# A minibinder and its variants against a Streptomycetaceae ATP-binding protein

Target, an ATP-binding protein from Streptomycetaceae (possibly one domain of it): MVSTVADERAPAIPGFYLTERPGGFAVHMHSSAEHLRRVRHMTRRALCEAGVAAEVTETAQLVASELIGNAVAWCGPFVPLVVEVVAEPVAVSVKVHDPDAEHLPRRCAAPMDDPGAESGRGLALLDLLAPGWHTVITPVGKQIRCRVPYRRGRARA

Starting minibinder, 66 residues: MKKYTFNFGDDDEIKMTVLSEEILPDGTRKIVVEAPLDAILKITYFIDPKKGQYYAEYSVILAPIQ

In silico complex, binder last:
Amino acid sequence: MVSTVADERAPAIPGFYLTERPGGFAVHMHSSAEHLRRVRHMTRRALCEAGVAAEVTETAQLVASELIGNAVAWCGPFVPLVVEVVAEPVAVSVKVHDPDAEHLPRRCAAPMDDPGAESGRGLALLDLLAPGWHTVITPVGKQIRCRVPYRRGRARA
Amino acid sequence: MKKYTFNFGDDDEIKMTVLSEEILPDGTRKIVVEAPLDAILKITYFIDPKKGQYYAEYSVILAPIQ
């Protein structure tokens, strides 16, 4: 039997409100291990259906995990997030909103001088994975915006 | 009460409307937001950076049929 107990869901997933979009999805959720797993699953499905190469999809999953992890580190394990993943013409867009406008992410200006900087600094990988990322202040908090370019997805496994 | 819409970027972003905002007696920011998706999602944010507390309550309201 492949059916799950969650076949009926009035709000069977409290705090996880998904909307499908062309080439992607958006979700309003509080953070949890289950909800992060669902975000990774939805990212794989939506990007595969949009024809995005597996390498780029995996990078987008990693970017989403890094952004969510940063929000949890500053705001706590149940932080309310808005997550958006969309395949755009030249890149996959990954955007995460959290309600903390007071702790803006830093670019790692000198990660190469510190052997542990990239591993020890929450968003250090974004400069490598999604160059050009930036933050927008919103009335409720902030949104970190990343783009994962398709050039990395030309390689097939 | 101020109502304003903010988008998460470009033309196809999720639009959200702040319906109300107040500071509770204990210093918590309470912000009520509406997201007009397939259904109307109301989000009430409770934000207290000093205590490191960030949570929301969600309410789903069926969108009116045309």

The site lay mostly on the target's β-strands. Target Tyr17 and His28 offered rings to pack against, Pro80, Val82, Pro99, Pro139 and Val140 supplied nonpolar surface, and Glu84, Glu88, Ser93 and Lys95 formed a polar patch. The binder faced the site with its own strands and loops.

All structures and binding outcomes here were computed, not measured. Each step was compared with the template, meaning the best design so far, and every mutation was in the binder.

## Step 1: Leu37→Thr

Applied to the starting binder, Leu37→Thr was predicted to benefit binding. This loop leucine had rested against target Thr19 and His28, which the smaller, polar threonine only grazed. Elsewhere, binder Tyr54 gained a hydrogen bond to target Asp100, and binder Leu62 met target Arg9. The variant became the template.

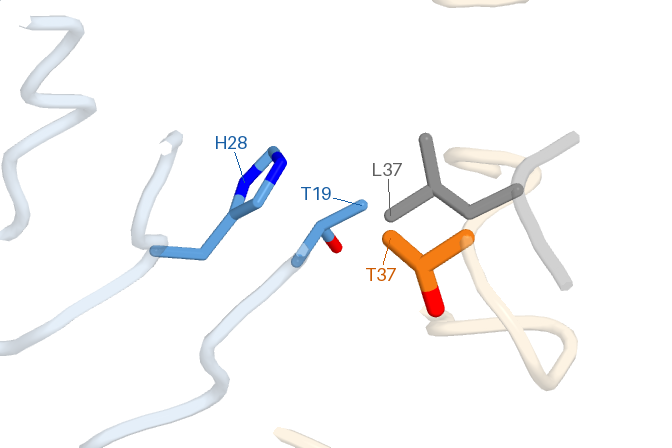
Leu37→Thr beside target Thr19 and His28, with the old side chain gray, the new one orange and target residues blue. Only one of the repeated predictions is pictured each time, with dashes for its possible hydrogen bonds; the text follows the consensus of the predictions, so the two can differ.

## Step 2: Asp10→Ser

As a variant of the template, Asp10→Ser was modelled as an about equally effective binder. The loop residue traded a faint contact with target Arg145 for one with target Glu88, and binder Leu62 left target Arg9. Neither side chain engaged firmly, and the template stayed.

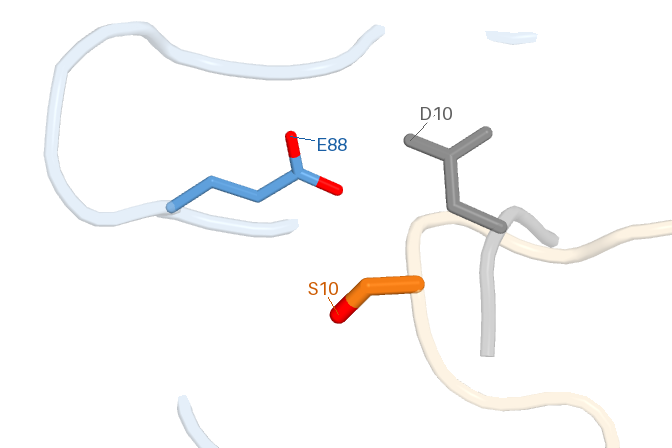
Asp10→Ser near target Glu88, with the old binder laid onto the new pose.

## Step 3: Glu13→Gln

With Glu13→Gln, recognition of the target was expected to continue essentially unaltered. This loop position kept its backbone hydrogen bond to target Arg21, a bond that needs no particular side chain. Glutamine also leaned against that arginine, without evident benefit, and was not retained.

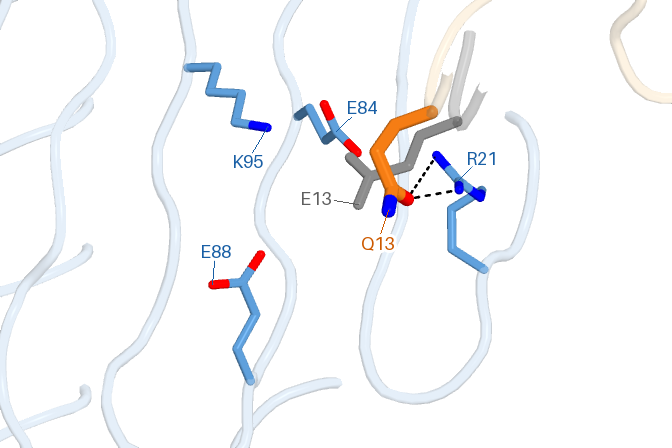
Glu13→Gln with target Arg21, Glu84, Glu88 and Lys95.

## Step 4: Glu21→Asp and Ala39→Val

Relative to the template, Glu21→Asp with Ala39→Val was predicted to be highly beneficial. Neither position, in strand 2 and a loop respectively, held a steady target contact before or after. Binder Ile14 gained contact with target Val82, while binder Leu62 lost target Arg9. These changes hardly explained so large a gain, and neither mutation could be credited alone. Both were carried forward.

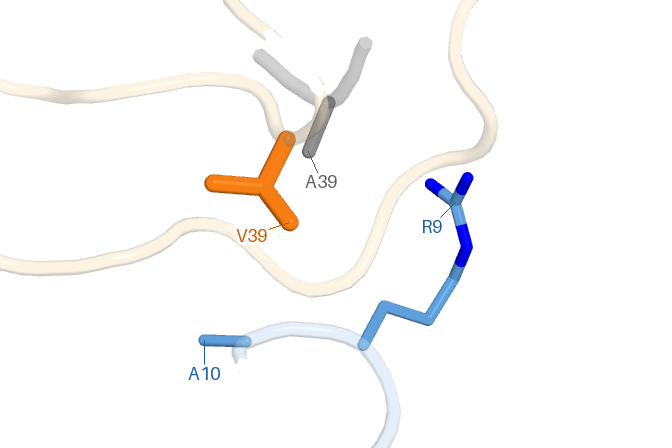
Ala39→Val with target Arg9 and Ala10.

## Step 5: Thr37→Leu

Taken on its own, Thr37→Leu appeared to disfavor binding in the model. Where threonine had skimmed target Thr19 and His28, leucine settled against target Tyr17 and His28, and binder Met16 also reached that histidine. More packing did not mean a better design, and threonine stayed.

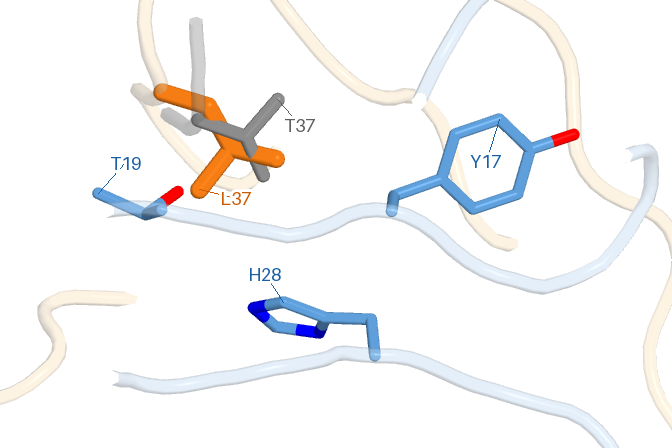
Thr37→Leu with target Tyr17, Thr19 and His28.

## Step 6: Tyr54→Arg

Applied to the template, Tyr54→Arg was predicted to be very detrimental. In strand 5, tyrosine had lain against target Cys75, Pro99 and Asp100, hydrogen-bonding to the aspartate. Arginine met target Pro99 and Val140 in a shifted pose. Binder Thr37 and Asp38 gained contacts, but binder Tyr4, Phe6 and Arg29 lost contacts around target Thr138 and Pro139. The ring probably helped anchor the pose, and it was kept.

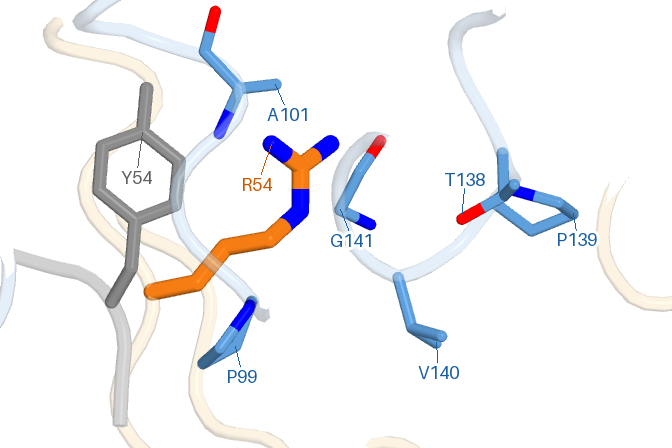
Tyr54→Arg near target Pro99, Pro139 and Val140, with the old binder laid onto the new pose.

## Step 7: Ala56→Leu

The Ala56→Leu variant was computed to be a far weaker binder than the template. Alanine in strand 5 had sat against target Pro80, whereas the leucine variant could not be placed reliably. There was probably no room for a larger side chain, and alanine remained.

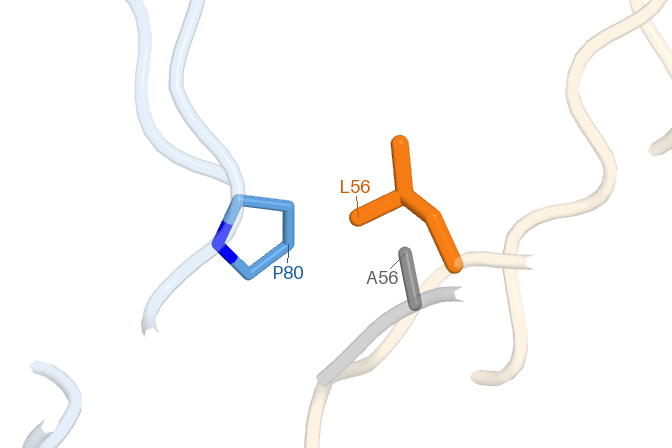
Ala56→Leu with target Pro80.

## Step 8: Tyr55→Arg and Pro64→Asp

With Tyr55→Arg and Pro64→Asp, recognition was expected to deteriorate. Either residue at position 55, in strand 5, only brushed target Pro80, and loop position 64 never held a lasting contact. Binder Ile14 lost target Val82, but the cost could not be assigned to either mutation. Both were dropped.

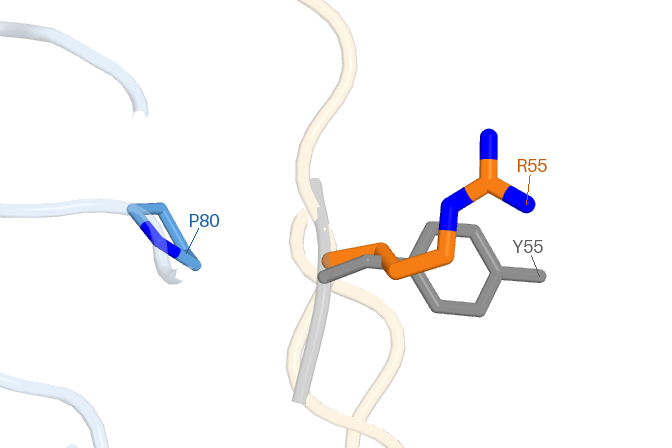
Tyr55→Arg with target Pro80.

## Step 9: Pro49→Lys

Relative to the template, Pro49→Lys was predicted to be roughly neutral. Lysine preserved this loop's contact with target Glu102 and added a salt bridge to it, while binder Tyr54 gained a backbone hydrogen bond with target Cys75. The charge pair may only have repaid the cost of shedding water. Proline stayed.

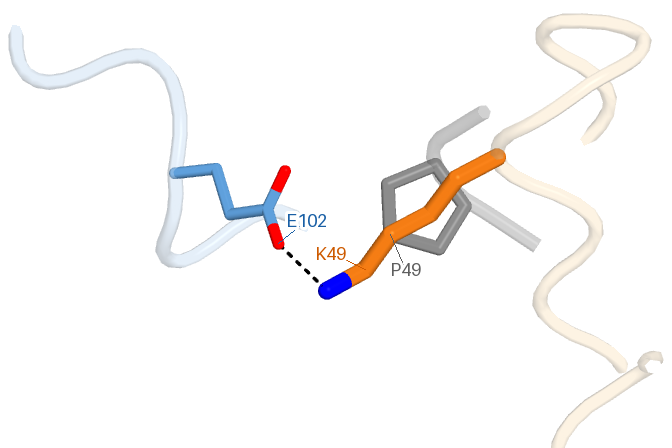
Pro49→Lys with target Glu102.

## Step 10: Leu41→Gly

Taken alone, Leu41→Gly appeared to disfavor modelled binding. Leucine in strand 4 had covered target Tyr17 and His28, and glycine had no side chain to do so. The pose moved, bringing binder Val39 and Ile40 against target Tyr17, while binder Tyr58 lost contacts with target Met29 and His30. The template was unchanged.

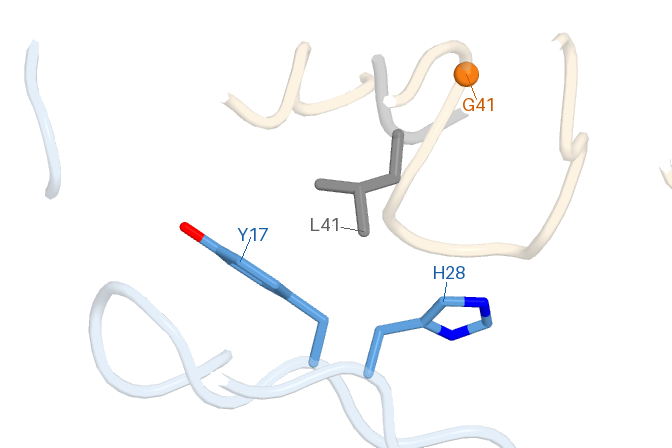
Leu41→Gly with target Tyr17 and His28.

## Step 11: Tyr58→Arg and Leu62→Tyr

Applied together, Tyr58→Arg and Leu62→Tyr were predicted to harm binding greatly. In strand 5, arginine kept a hydrogen bond to the target's Met29 backbone and reached Pro80, but lost tyrosine's bond to target His30 and its packing against Gly15, Tyr17 and Met29. Binder loop position 62, previously free, just reached target Ala12. Losing the ring at 58 was a plausible but unisolated cause, and neither mutation was kept.

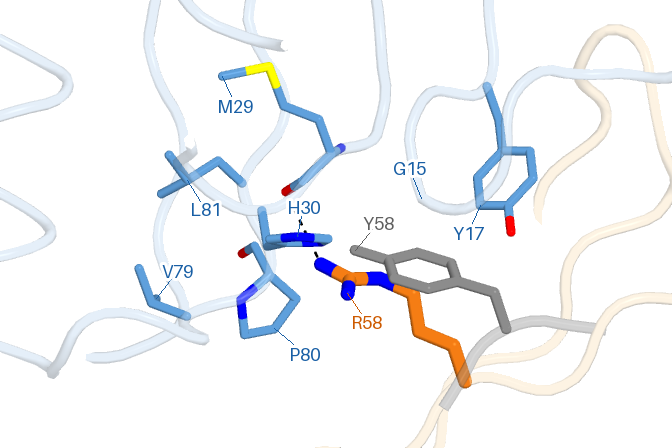
Tyr58→Arg with target Gly15, Tyr17, Met29, His30 and Pro80.

## Step 12: Ile43→Val and Pro49→Lys

As a variant of the template, Ile43→Val with Pro49→Lys was modelled as a much weaker binder. Binder Lys49 again paired with target Glu102, but shortening residue 43 in strand 4 nearly removed its contact with target His28, and binder Ile14 lost target Val82. Since Pro49→Lys alone had been neutral, valine was the likely cause. The pair was discarded.

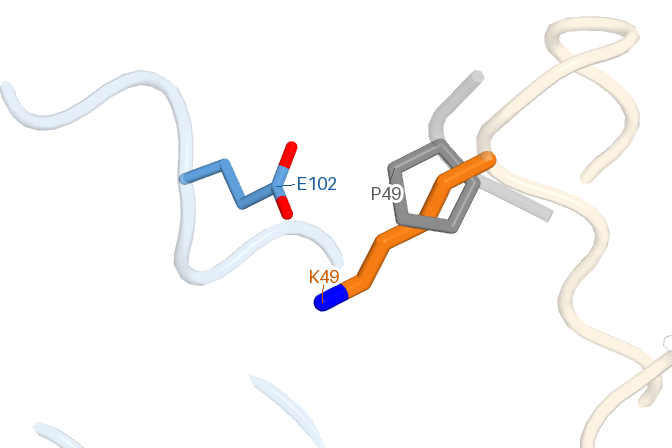
Pro49→Lys in the double variant, with target Glu102.

## Step 13: Tyr55→Glu

With Tyr55→Glu, recognition was expected to worsen. Like tyrosine, glutamate scarcely reached target Pro80. Hydrogen bonding to target His30 passed from binder Tyr58 to the backbone of binder Ala56, and binder Met16 met target His28. The contacts gave no clear explanation, and tyrosine stayed.

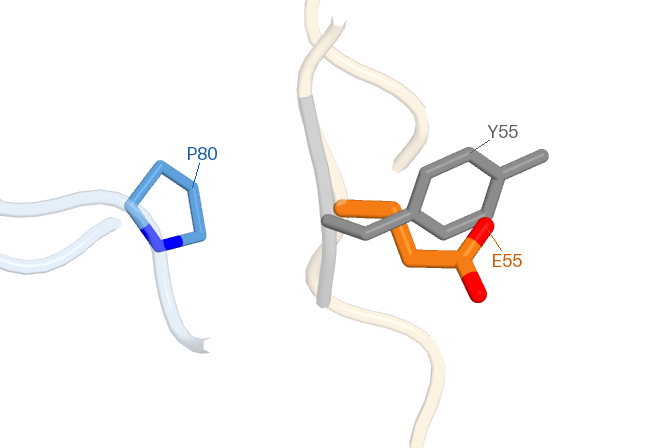
Tyr55→Glu with target Pro80.

## Step 14: Leu41→Met and Val60→Gln

Relative to the template, Leu41→Met with Val60→Gln was predicted to be detrimental. Methionine kept target Tyr17 but lost His28, while glutamine in strand 5 touched target Tyr17 as valine had. Binder Phe8 and Ile14 lost target Gln143 and Val82, respectively. The two effects could not be separated, and both mutations were dropped.

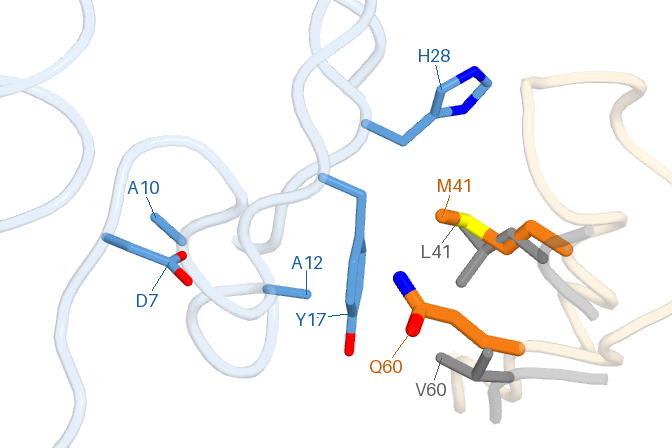
Leu41→Met and Val60→Gln with target Ala12, Tyr17 and His28.

## Step 15: Thr37→Val

On its own, Thr37→Val appeared to disfavor computed binding strongly. Valine pressed against target Thr19, where threonine had lightly touched both Thr19 and His28. The two side chains have nearly the same shape, which suggested that the hydroxyl mattered, perhaps for the loop's conformation or solvation. Threonine remained.

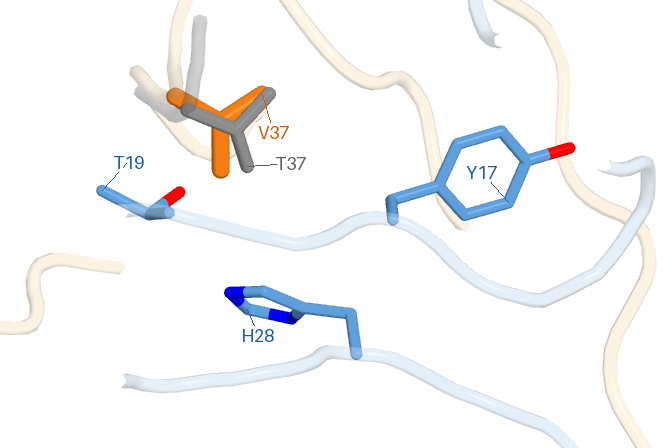
Thr37→Val with target Tyr17, Thr19 and His28.

## Step 16: Gly9→Gln

Applied to the template, Gly9→Gln was predicted to impair binding. Only a marginal contact with target Arg145 disappeared, which explained little. Glycine may have allowed a loop conformation that glutamine resisted, and it was retained.

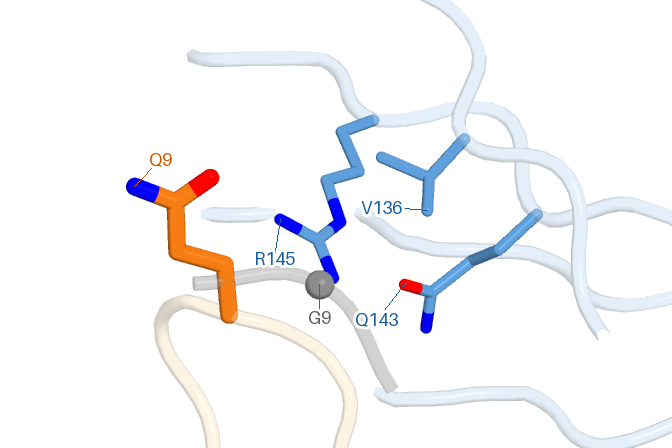
Gly9→Gln with target Val136, Gln143 and Arg145.

## Step 17: Asp10→Ser

As a variant of the current template, Asp10→Ser was modelled as a stronger binder. Aspartate had made no stable contact, but serine hydrogen-bonded to target Glu84, Glu88, Ser93 and Lys95. Binder Asp38 also gained a backbone hydrogen bond with target Leu18.

A small, neutral hydroxyl plausibly suited a patch whose glutamates would repel aspartate. The same mutation had been neutral in step 2, so its benefit apparently depended on one or both mutations from step 4. This variant became the template.

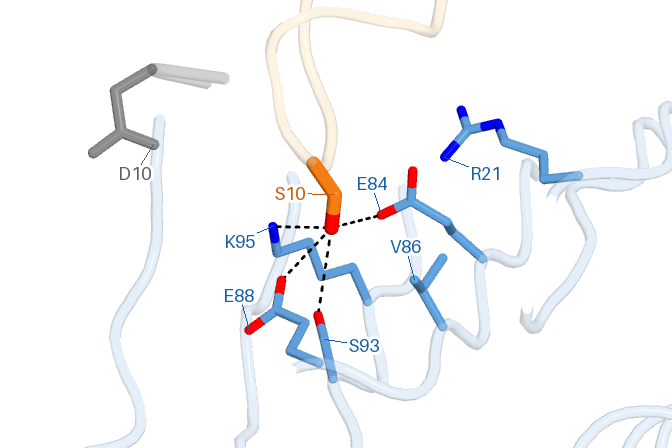
Asp10→Ser with target Glu84, Glu88, Ser93 and Lys95, with the old binder laid onto the new pose.

## Step 18: Leu41→Met

With Leu41→Met, recognition was expected to deteriorate sharply. Methionine lost leucine's hold on target Tyr17 and His28, and binder Ile40 took over those contacts as the pose changed. Binder Ser10 lost its bonds from the side chain to target Glu84 and Lys95, and binder Ile14 left target Val82. Leucine's branched shape probably mattered beyond its hydrophobicity, and the template stood.

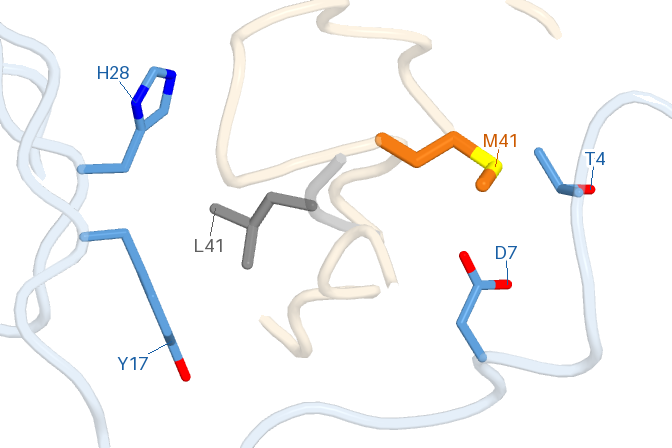
Leu41→Met with target Tyr17 and His28.

## The final design

The best design came from step 17 and carried Asp10→Ser, Glu21→Asp, Leu37→Thr and Ala39→Val. It ranked far above the start in predicted binding, with a confidently modelled interface.

Final sequence: MKKYTFNFGSDDEIKMTVLSDEILPDGTRKIVVEAPTDVILKITYFIDPKKGQYYAEYSVILAPIQ

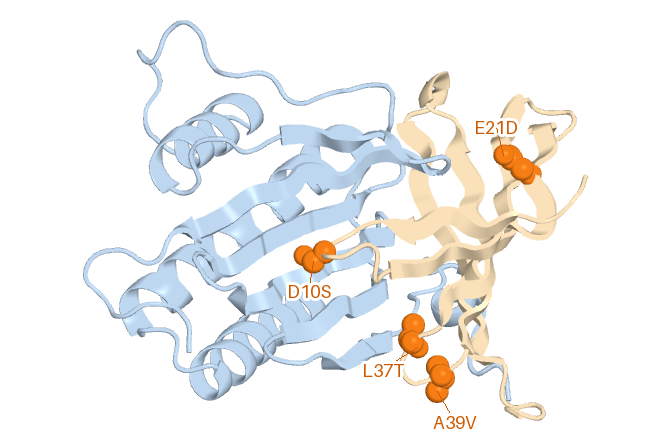
The final complex, with the target pale blue, the binder pale orange and side chains that differ from the start as orange spheres.

## What this target wants from a binder

The predictions favored a closely fitted, largely nonpolar face. Binder Leu41, Ile43, Tyr58 and Val60 covered the region around target Tyr17 and His28. Binder Tyr54 combined ring packing with a hydrogen bond to target Asp100, and small Ala56 fitted against target Pro80. Binder Tyr4, Phe6, Phe8, Ile14, Ile31, Tyr45 and Ile47 extended this face over the target's prolines and valines, although they were never varied.

In the binder's loops, the predictions favored glycine at 9, threonine over leucine or valine at 37, and serine at 10 when Asp21 and Val39 were present.

They argued against bulk at binder position 56, arginine at 54, glutamate at 55, and glycine or methionine at 41. Paired mutations also cast doubt on valine at 43 and, less directly, arginine at 55 or 58. An added salt bridge at 49 brought no predicted gain, so extra contacts alone were a poor guide to a better design.